Designing a minibinder against an Achromobacter phage tail assembly protein

The target is a phage tail assembly protein from Achromobacter, or possibly one domain of it.

Target sequence: MSAKTITGKLSFGVEFDGQDHVEFELRLFTAGDNIAALMEVGPENGMRLSCAMLARALMRLGDIPKDALTYAFLAENLVDDDFDVLMLAQSELKKKLRLSSASSPTIGKPSPSLESTATASDVSGA

Starting binder: SLRDEAISFLRRFAERVRGIDPAIAERAERFLRHLEEDPDIDIAYISNRLDYYKQQQKAYGLPPQ

Computed backbone of the complex, before any changes:
Amino acid sequence: MSAKTITGKLSFGVEFDGQDHVEFELRLFTAGDNIAALMEVGPENGMRLSCAMLARALMRLGDIPKDALTYAFLAENLVDDDFDVLMLAQSELKKKLRLSSASSPTIGKPSPSLESTATASDVSGA
Amino acid sequence: SLRDEAISFLRRFAERVRGIDPAIAERAERFLRHLEEDPDIDIAYISNRLDYYKQQQKAYGLPPQ
């Protein structure tokens, strides 16, 4: 899986087939996720919309088959505390990817506050 | 703004409830961190959580802020 995901653990987890599943891998919401979620649950309830987008962006939740990770399943089974865990993970992934982009390998000079082995490159010269 | 209102409320709520129920204080602090770090957080989500924590404040017997 590409480095464009975040992994973590739910606080309570989700029961499926007699087992509790806590480990997740999540990608960023796409425009397509938003569009599909709007078509599925409508625009009137932002919490439902977010849950529907989470269902699409969850790449993995424990050993639960991906085809089982639907809006209806999450809405019925995801503990409300864990909804917050997943929403924070979205924000943390956005931040991680923005910082990764801002820290281009050519950043580093002048380096009073930065140490870089690539001192031949200027941060503003990228 | 609703975001600023939520930040102020949750900071105070977490402080007030920490000695009573550390687990809900930690949950509130997680959402507070989310509010502070994400300028794009959905307004409907903020509104829902602010209402939730106002209800929790009542449930813990804490007077309105």
């Amino acid at each position: 899986m590409s480095a464009k995901t975040i992994t973590g653990k739910l606080s309570f987890g989700v029961e499926f087939d007699g087992q509790d599943h806590v480990e997740f891998e999540l990608r960023l919401f796409t425009a397509g996720d938003n569009i599909a979620a709007l078509m599925e649950v409508g625009p009137e309830n932002g919490m439902r919309l977010s849950c529907a987008m989470l269902a699409r962006a969850l790449m993995r939740l424990g050993d639960i088959p991906k085809d089982a990770l639907t809006y209806a399943f999450l809405a019925e089974n995801l503990v409300d505390d864990d909804f917050d865990v997943l929403m924070l993970a979205q924000s943390e992934l956005k931040k991680k990817l923005r910082l990764s982009s801002a820290s281009s390998p050519t950043i580093g000079k002048p380096s009073p506050s930065l140490e870089s082995t690539a001192t031949a490159s200027d941060v503003s010269g990228a | 703004s609703l975001r600023d209102e939520a930040i102020s409320f949750l900071r105070r709520f977490a402080e007030r409830v920490r000695g009573i129920d550390p687990a809900i204080a930690e949950r509130a602090e997680r959402f507070l961190r989310h509010l502070e770090e994400d300028p794009d957080i959905d307004i409907a989500y903020i509104s829902n959580r602010l209402d939730y924590y106002k209800q929790q404040q009542k449930a813990y017997g804490l007077p309105p802020q």

All structures and changes in binding described here are computed predictions, not laboratory measurements.

Trial 1 takes the starting binder as its template and makes the swaps R30E, R33L, D40P and A44R. R30 rests against the target's L88, R33 and A44 graze its L88 and G46, and D40 forms a salt bridge with its R98. Predicted affinity after these swaps is greatly reduced. No reliable binding arrangement emerges. Proline cannot replace the aspartate's charge, which may contribute.

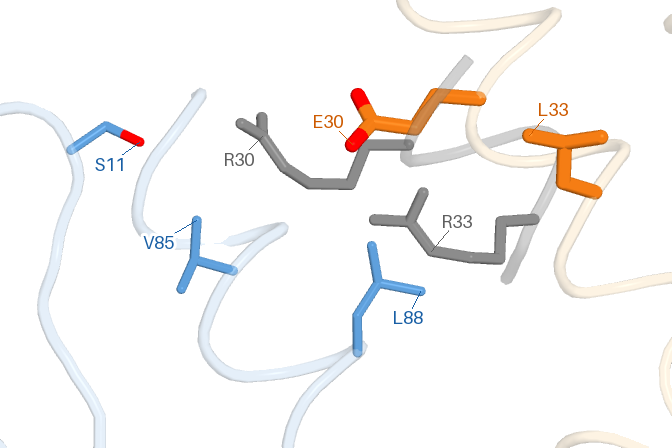
R30E and R33L near the target's S11, V85 and L88, with old side chains gray, new ones orange and target residues blue. These views use one predicted model apiece and draw its polar contacts as dashes; the text counts only contacts that most of the models share.

Trial 2 makes D4E, R16E and N48A. D4 and R16, in the binder's first helix, have no lasting target contact, while N48, in its third, lies against the target's M47. Relative to the template, the variant is predicted to bind worse. The binder shifts, and A48 meets the target's G46 and M47. Binder D40 gains a backbone hydrogen bond to target S91, but R30 leaves target L88 and H34 loses packing with M87 and S91, perhaps an unfavorable trade.

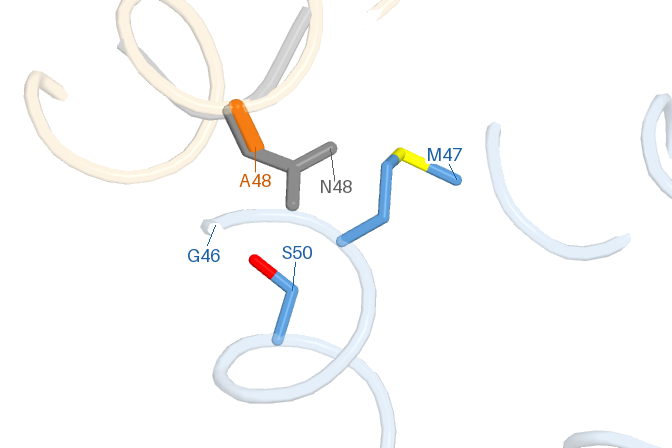
N48A beside the target's G46, M47 and S50.

Trial 3 combines D38N, D42E and A44R. The loop residue D38 hydrogen-bonds to the target's S91 and pairs with its K94, while D42 and A44 brush its G46. Following these swaps, the complex shows severely impaired predicted binding. Its geometry is uncertain. Asparagine lacks the charge that attracts K94, though A44R, shared with trial 1, is also a suspect.

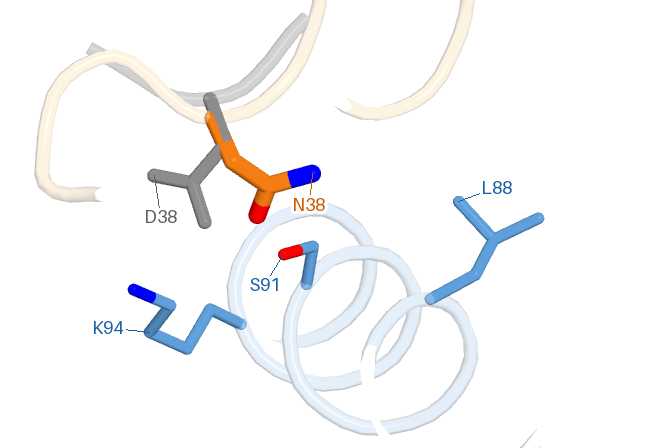
D38N beside the target's L88, S91 and K94.

Trial 4 makes R30Q, H34F and Y45F. R30 touches the target's L88, and H34 lies against its M87 and L88 and hydrogen-bonds to its S91. Y45 sits among the target's M47, F83 and M87, hydrogen-bonding to D84. The predicted affinity conferred by these swaps trails far behind the template's. The binder cannot be placed with confidence. Phenylalanine keeps a ring at both 34 and 45 but forfeits the hydrogen bonds, suggesting that hydrophobic contact alone is insufficient.

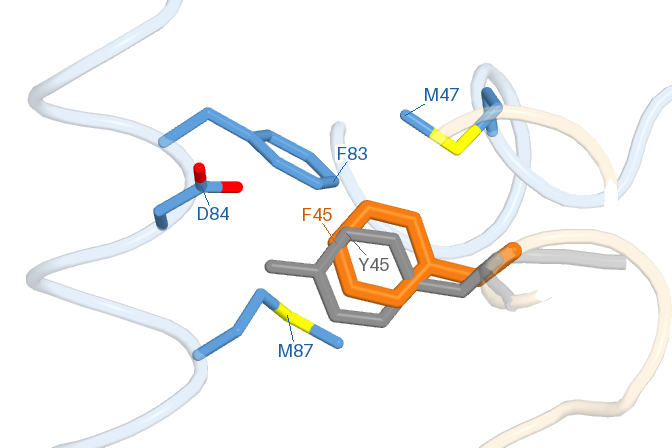
Y45F among the target's M47, F83, D84 and M87.

Trial 5 introduces R27K, H34Y, A44Y and Q55R. R27, in the second helix, forms salt bridges with the target's D80, D81 and D84. H34 contacts the target's M87, L88 and S91, A44 skims its G46, and Q55 has no steady partner. Compared with the template, these swaps produce much looser predicted binding. No dependable complex appears. Tyrosine may be too large at 34, but its effect is not isolated.

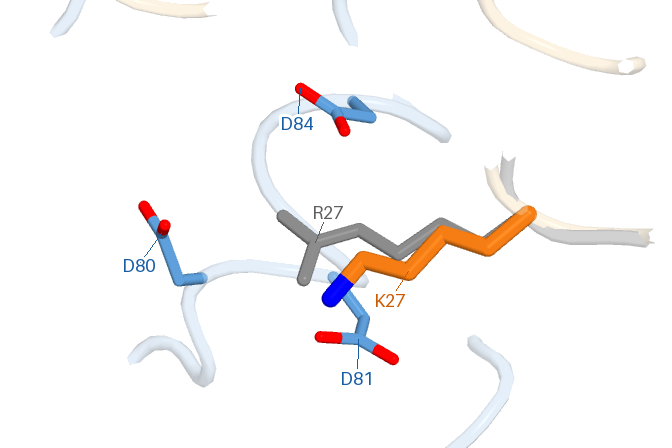
R27K facing the target's D80, D81 and D84.

Trial 6 builds R33W, H34I and N48Y into the template. R33 and H34 lie by the target's L88, H34 also bonding to its S91, and N48 touches its M47. This variant is predicted to be by far the weaker binder. Its placement is unresolved. Isoleucine cannot make histidine's hydrogen bond, and the new aromatic rings may crowd the interface.

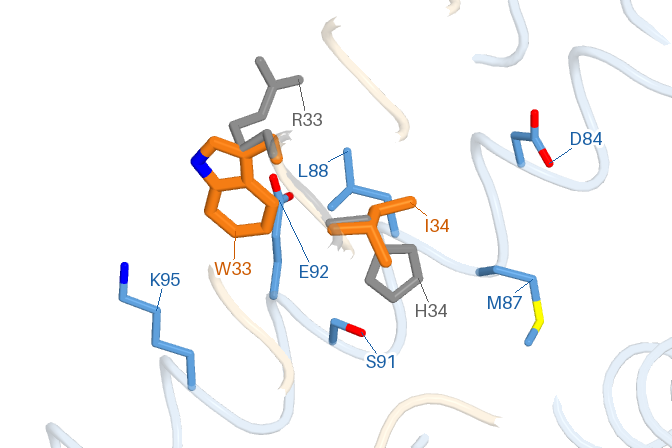
H34I and R33W near the target's M87, L88, S91 and K95.

Trial 7 makes R27Y, H34Y and N48V, changing the binder's contacts with the target's acidic D80, D81 and D84, its M87, L88 and S91, and its M47, respectively. Predicted affinity after the swaps is sharply reduced. Again there is no trustworthy arrangement. A neutral tyrosine at 27 plausibly suits the clustered carboxylates poorly, although H34Y is also present, as in trial 5.

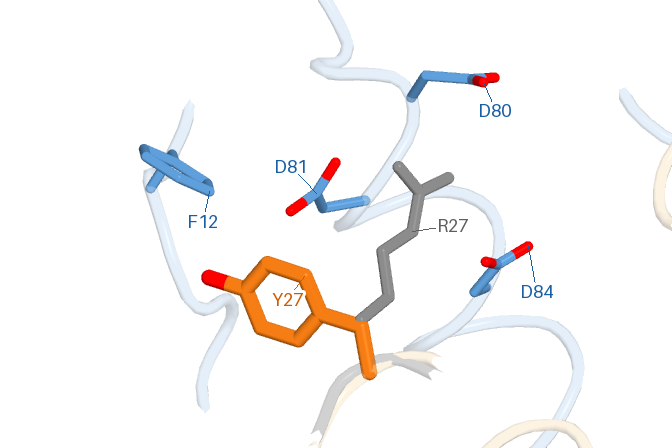
R27Y near the target's D80, D81 and D84.

Trial 8 combines R30Y, E37Y, A44L and R49F. R30 leans on the target's L88, while E37 and A44 graze its K95 and G46. R49, in the third helix, pairs with the target's D80 and D84 and hydrogen-bonds to the D80 backbone. Relative to the template, the variant is expected to bind far worse. It finds no well-defined position. Phenylalanine can supply neither arginine's charge nor its hydrogen bonds, a likely cost.

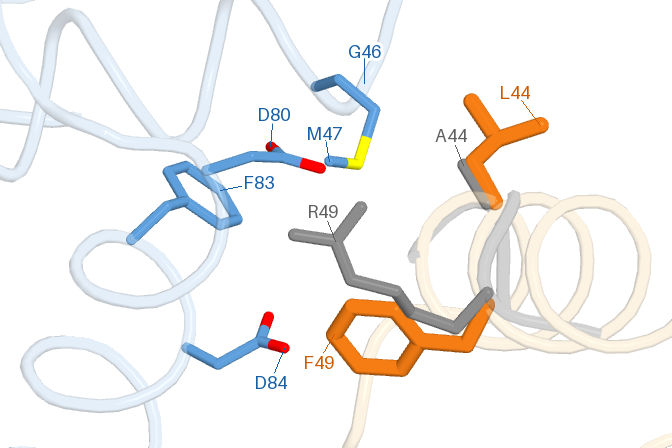
R49F and A44L near the target's G46, M47, D80, F83 and D84.

Trial 9 makes I41L, A44Y and N48A. The loop residue I41 has no steady contact, A44 brushes the target's G46, and N48 rests on its M47. Following these swaps, the complex shows improved predicted binding, and the variant becomes the template. The binder shifts, and Y44 nestles against the target's F29, N34 and M53, with a backbone hydrogen bond to S50. A48 meets the target's G46, M47 and F83, and L41 grazes its L88 and S91. Binder D42 gains bonds to target S91 and K94, while R30 leaves L88 and H34 leaves M87.

A large ring at 44 and a small residue at 48 may together seat the third helix more snugly. Each appeared separately in a variant predicted to bind worse, so the accompanying swaps evidently matter.

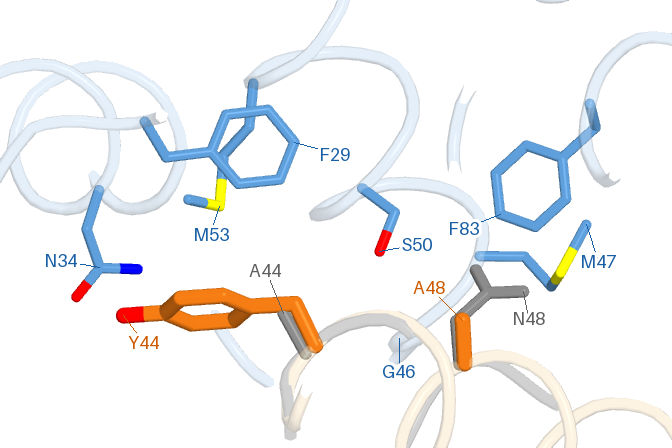
A44Y and N48A among the target's F29, N34, G46, M47, S50, M53 and F83.

Trial 10 makes R27K and Y52W. In the new template, R27 pairs only with the target's D80, and Y52 lies against its M47. The predicted affinity conferred by these swaps exceeds the template's, and both are carried forward. K27 reaches the target's D80, D81 and D84, and W52 keeps the M47 contact, though A48 loses touch with F83. Lysine may fit the acidic cluster better in this orientation, or tryptophan may cover the methionine better. R27K brought no rescue in trial 5, so its value may depend on context.

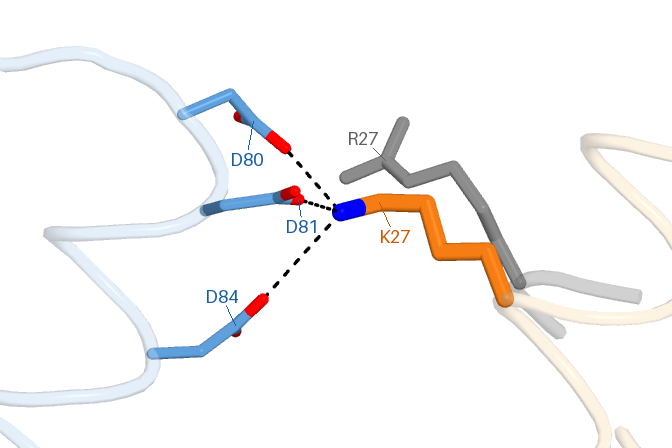
R27K beside the target's D80, D81 and D84.

Trial 11 introduces H34R, I43K, Y44L and R49E. H34 touches the target's L88, I43 skims its K94, and Y44 fits against its F29, N34 and M53. R49 lies along the target's M47 and F83 and pairs with D80 and D84. Compared with the template, these swaps produce far looser predicted binding. No convincing complex forms. Glutamate at 49 probably repels the aspartates, and leucine may underfill the tyrosine's site.

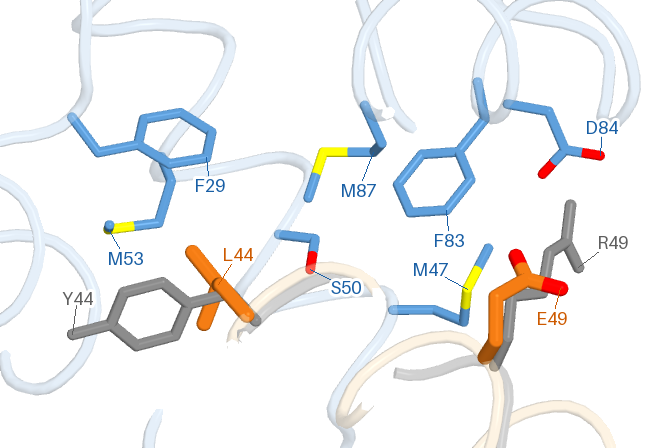
Y44L and R49E near the target's F29, M47, M53, F83 and D84.

Trial 12 builds H34N, D40K, Y45P and D51T into the template. H34 contacts the target's L88, D40 its S91, K95 and R98, and D51, lightly, its G46. Y45 now lies among the target's F83, D84, M87 and L88. The variant is predicted to be much the weaker binder. Its orientation is undetermined. Proline removes the ring and may distort the helix, while K40 would face like charges.

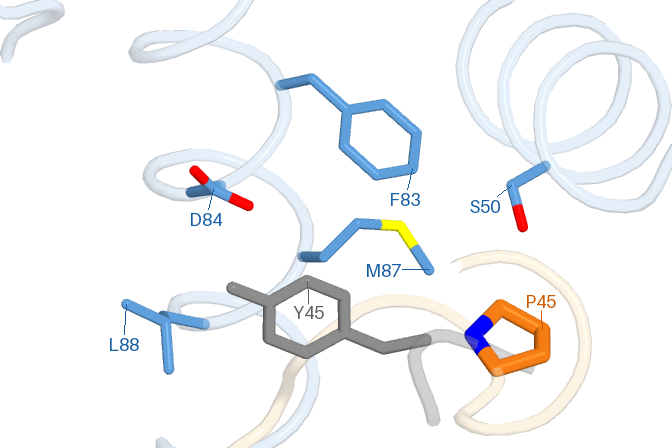
Y45P near the target's F83, D84, M87 and L88.

Trial 13 makes L10V, R12V and V17I in the first helix and A59R in the third. None of the old residues steadily contacts the target. Predicted affinity after these swaps is improved, and all are kept in the template. The new residues also lack steady target contacts, though A48 regains the target's F83. The contacts do not readily explain the gain, which may come from changes within the binder's fold.

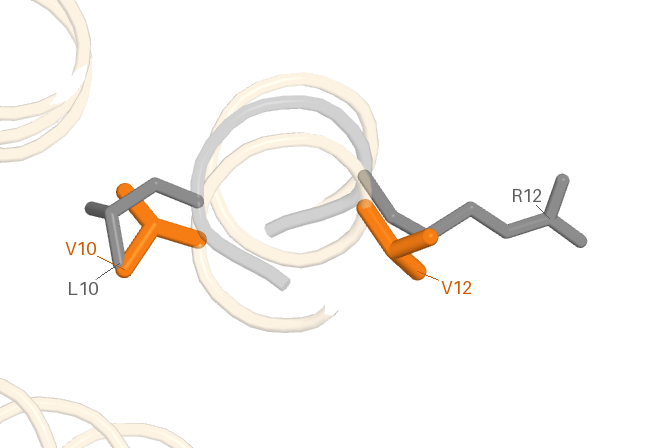
L10V and R12V, with no target residue close enough to draw.

Trial 14 makes D38E, D40E and R49K. D38 pairs with the target's K95, and D40 touches K95 and pairs with R98. R49 contacts the target's M47, F83, D80 and D84. Relative to the template, the variant is predicted to bind far worse. E38 and E40 both lose their salt bridges. K49 still pairs with the target's D80 and D84 but loses M47 and the D80 backbone bond, and K27 lets go of D84. Every charge is conserved, so side-chain length and shape appear to matter too.

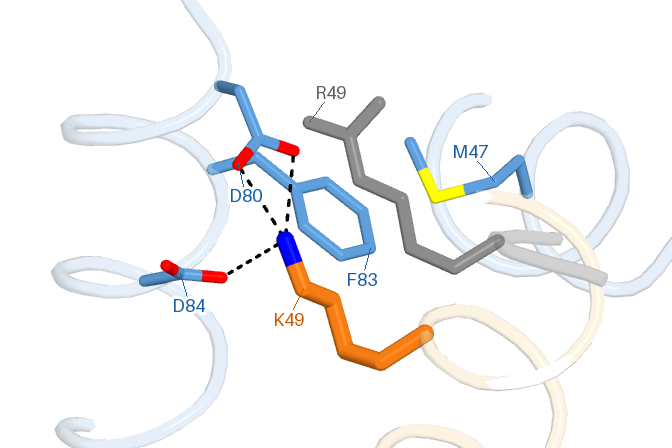
R49K beside the target's M47, D80, F83 and D84.

Trial 15 combines K27V, D38T and Y45H. K27 pairs with the target's acidic cluster and D38 with its K95, while Y45 lies against its F83, M87 and L88 and bonds to D84. Following these swaps, the complex shows heavily impaired predicted binding. No arrangement is credible. Charge is lost at 27 and 38, and histidine may be too short to replace tyrosine.

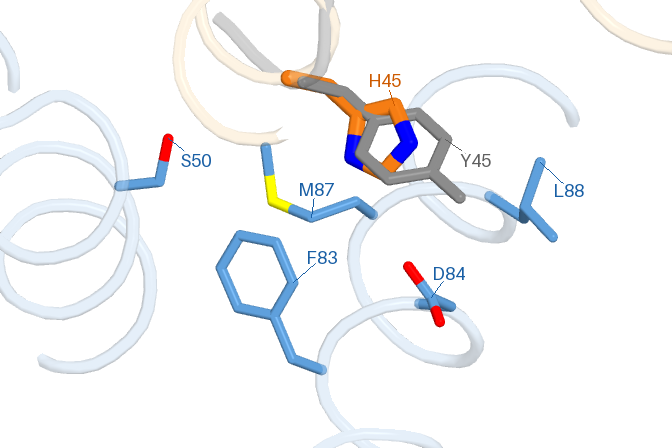
Y45H among the target's F83, D84, M87 and L88.

Trial 16 makes Y45R, A48L and Q55E. Y45 occupies the target's patch around M87, A48 fits against its G46, M47 and F83, and Q55 grazes its N45. The predicted affinity conferred by these swaps falls far below the template's. The binder's position is unclear. Arginine may suit the hydrophobic patch poorly, and leucine may overfill the alanine's space.

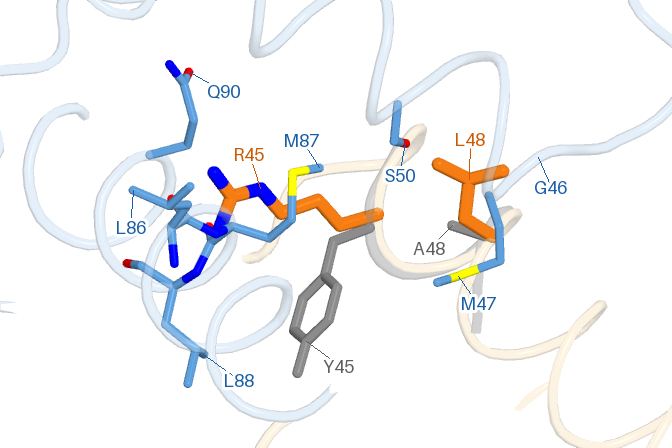
Y45R and A48L near the target's G46, M47, M87 and L88.

Trial 17 introduces D40E, I43E and Y45E. D40 pairs with the target's R98, I43 brushes its K94, and Y45 engages its F83, D84, M87 and L88. Compared with the template, these swaps produce much looser predicted binding. No reliable complex results. E45 would place a negative charge beside D84 and hydrophobic side chains, and E40 already lacked its salt bridge in trial 14.

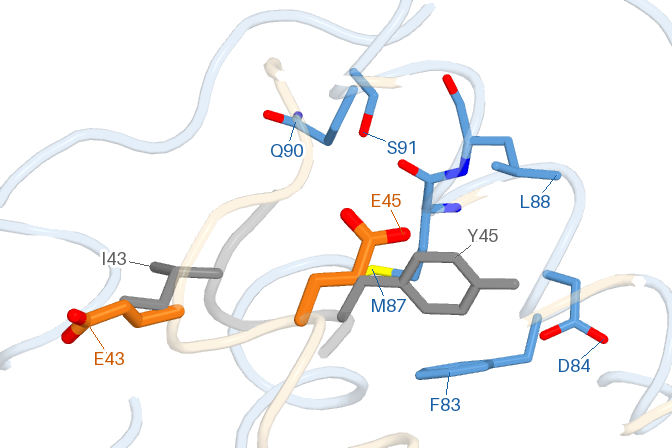
Y45E and I43E near the target's F83, D84, M87, L88 and S91.

The best design is the template from trial 13, carrying L10V, R12V, V17I, R27K, I41L, A44Y, N48A, Y52W and A59R. It is predicted to bind far better than the starting binder, with a confidently modelled interface.

Final binder: SLRDEAISFVRVFAERIRGIDPAIAEKAERFLRHLEEDPDLDIYYISARLDWYKQQQKRYGLPPQ

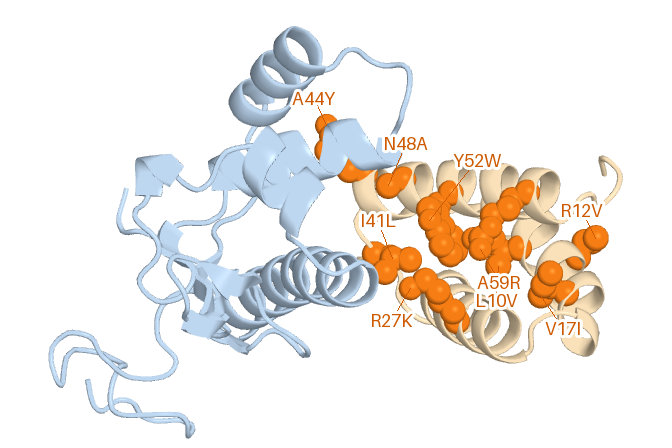
The whole final complex, with the target pale blue, the binder pale orange and side chains that differ from the start as orange spheres.

The predictions favor a binder whose third helix covers the target's hydrophobic surface. Tyrosine at binder position 44 fits the target's F29, N34 and M53, and tyrosine at 45 meets its F83, M87 and L88 while hydrogen-bonding to D84. A small alanine at 48 fits against the target's G46, M47 and F83, with tryptophan at 52 also on M47 and aspartate at 51 bonding to the G46 backbone. In the second helix, histidine at 34 rests on the target's L88.

Around this core, the predictions favor complementary charges: the binder's K27 and R49 for the target's acidic cluster of D80, D81 and D84, and its short loop aspartates D38, D40 and D42 for the target's K95, R98 and K94, respectively. They argue against replacing H34 or Y45, enlarging position 48, removing or reversing these charges, and assuming that a side chain of the same charge will serve equally well. Because every trial combines swaps, these preferences are inferences from combinations and not proven effects of single residues.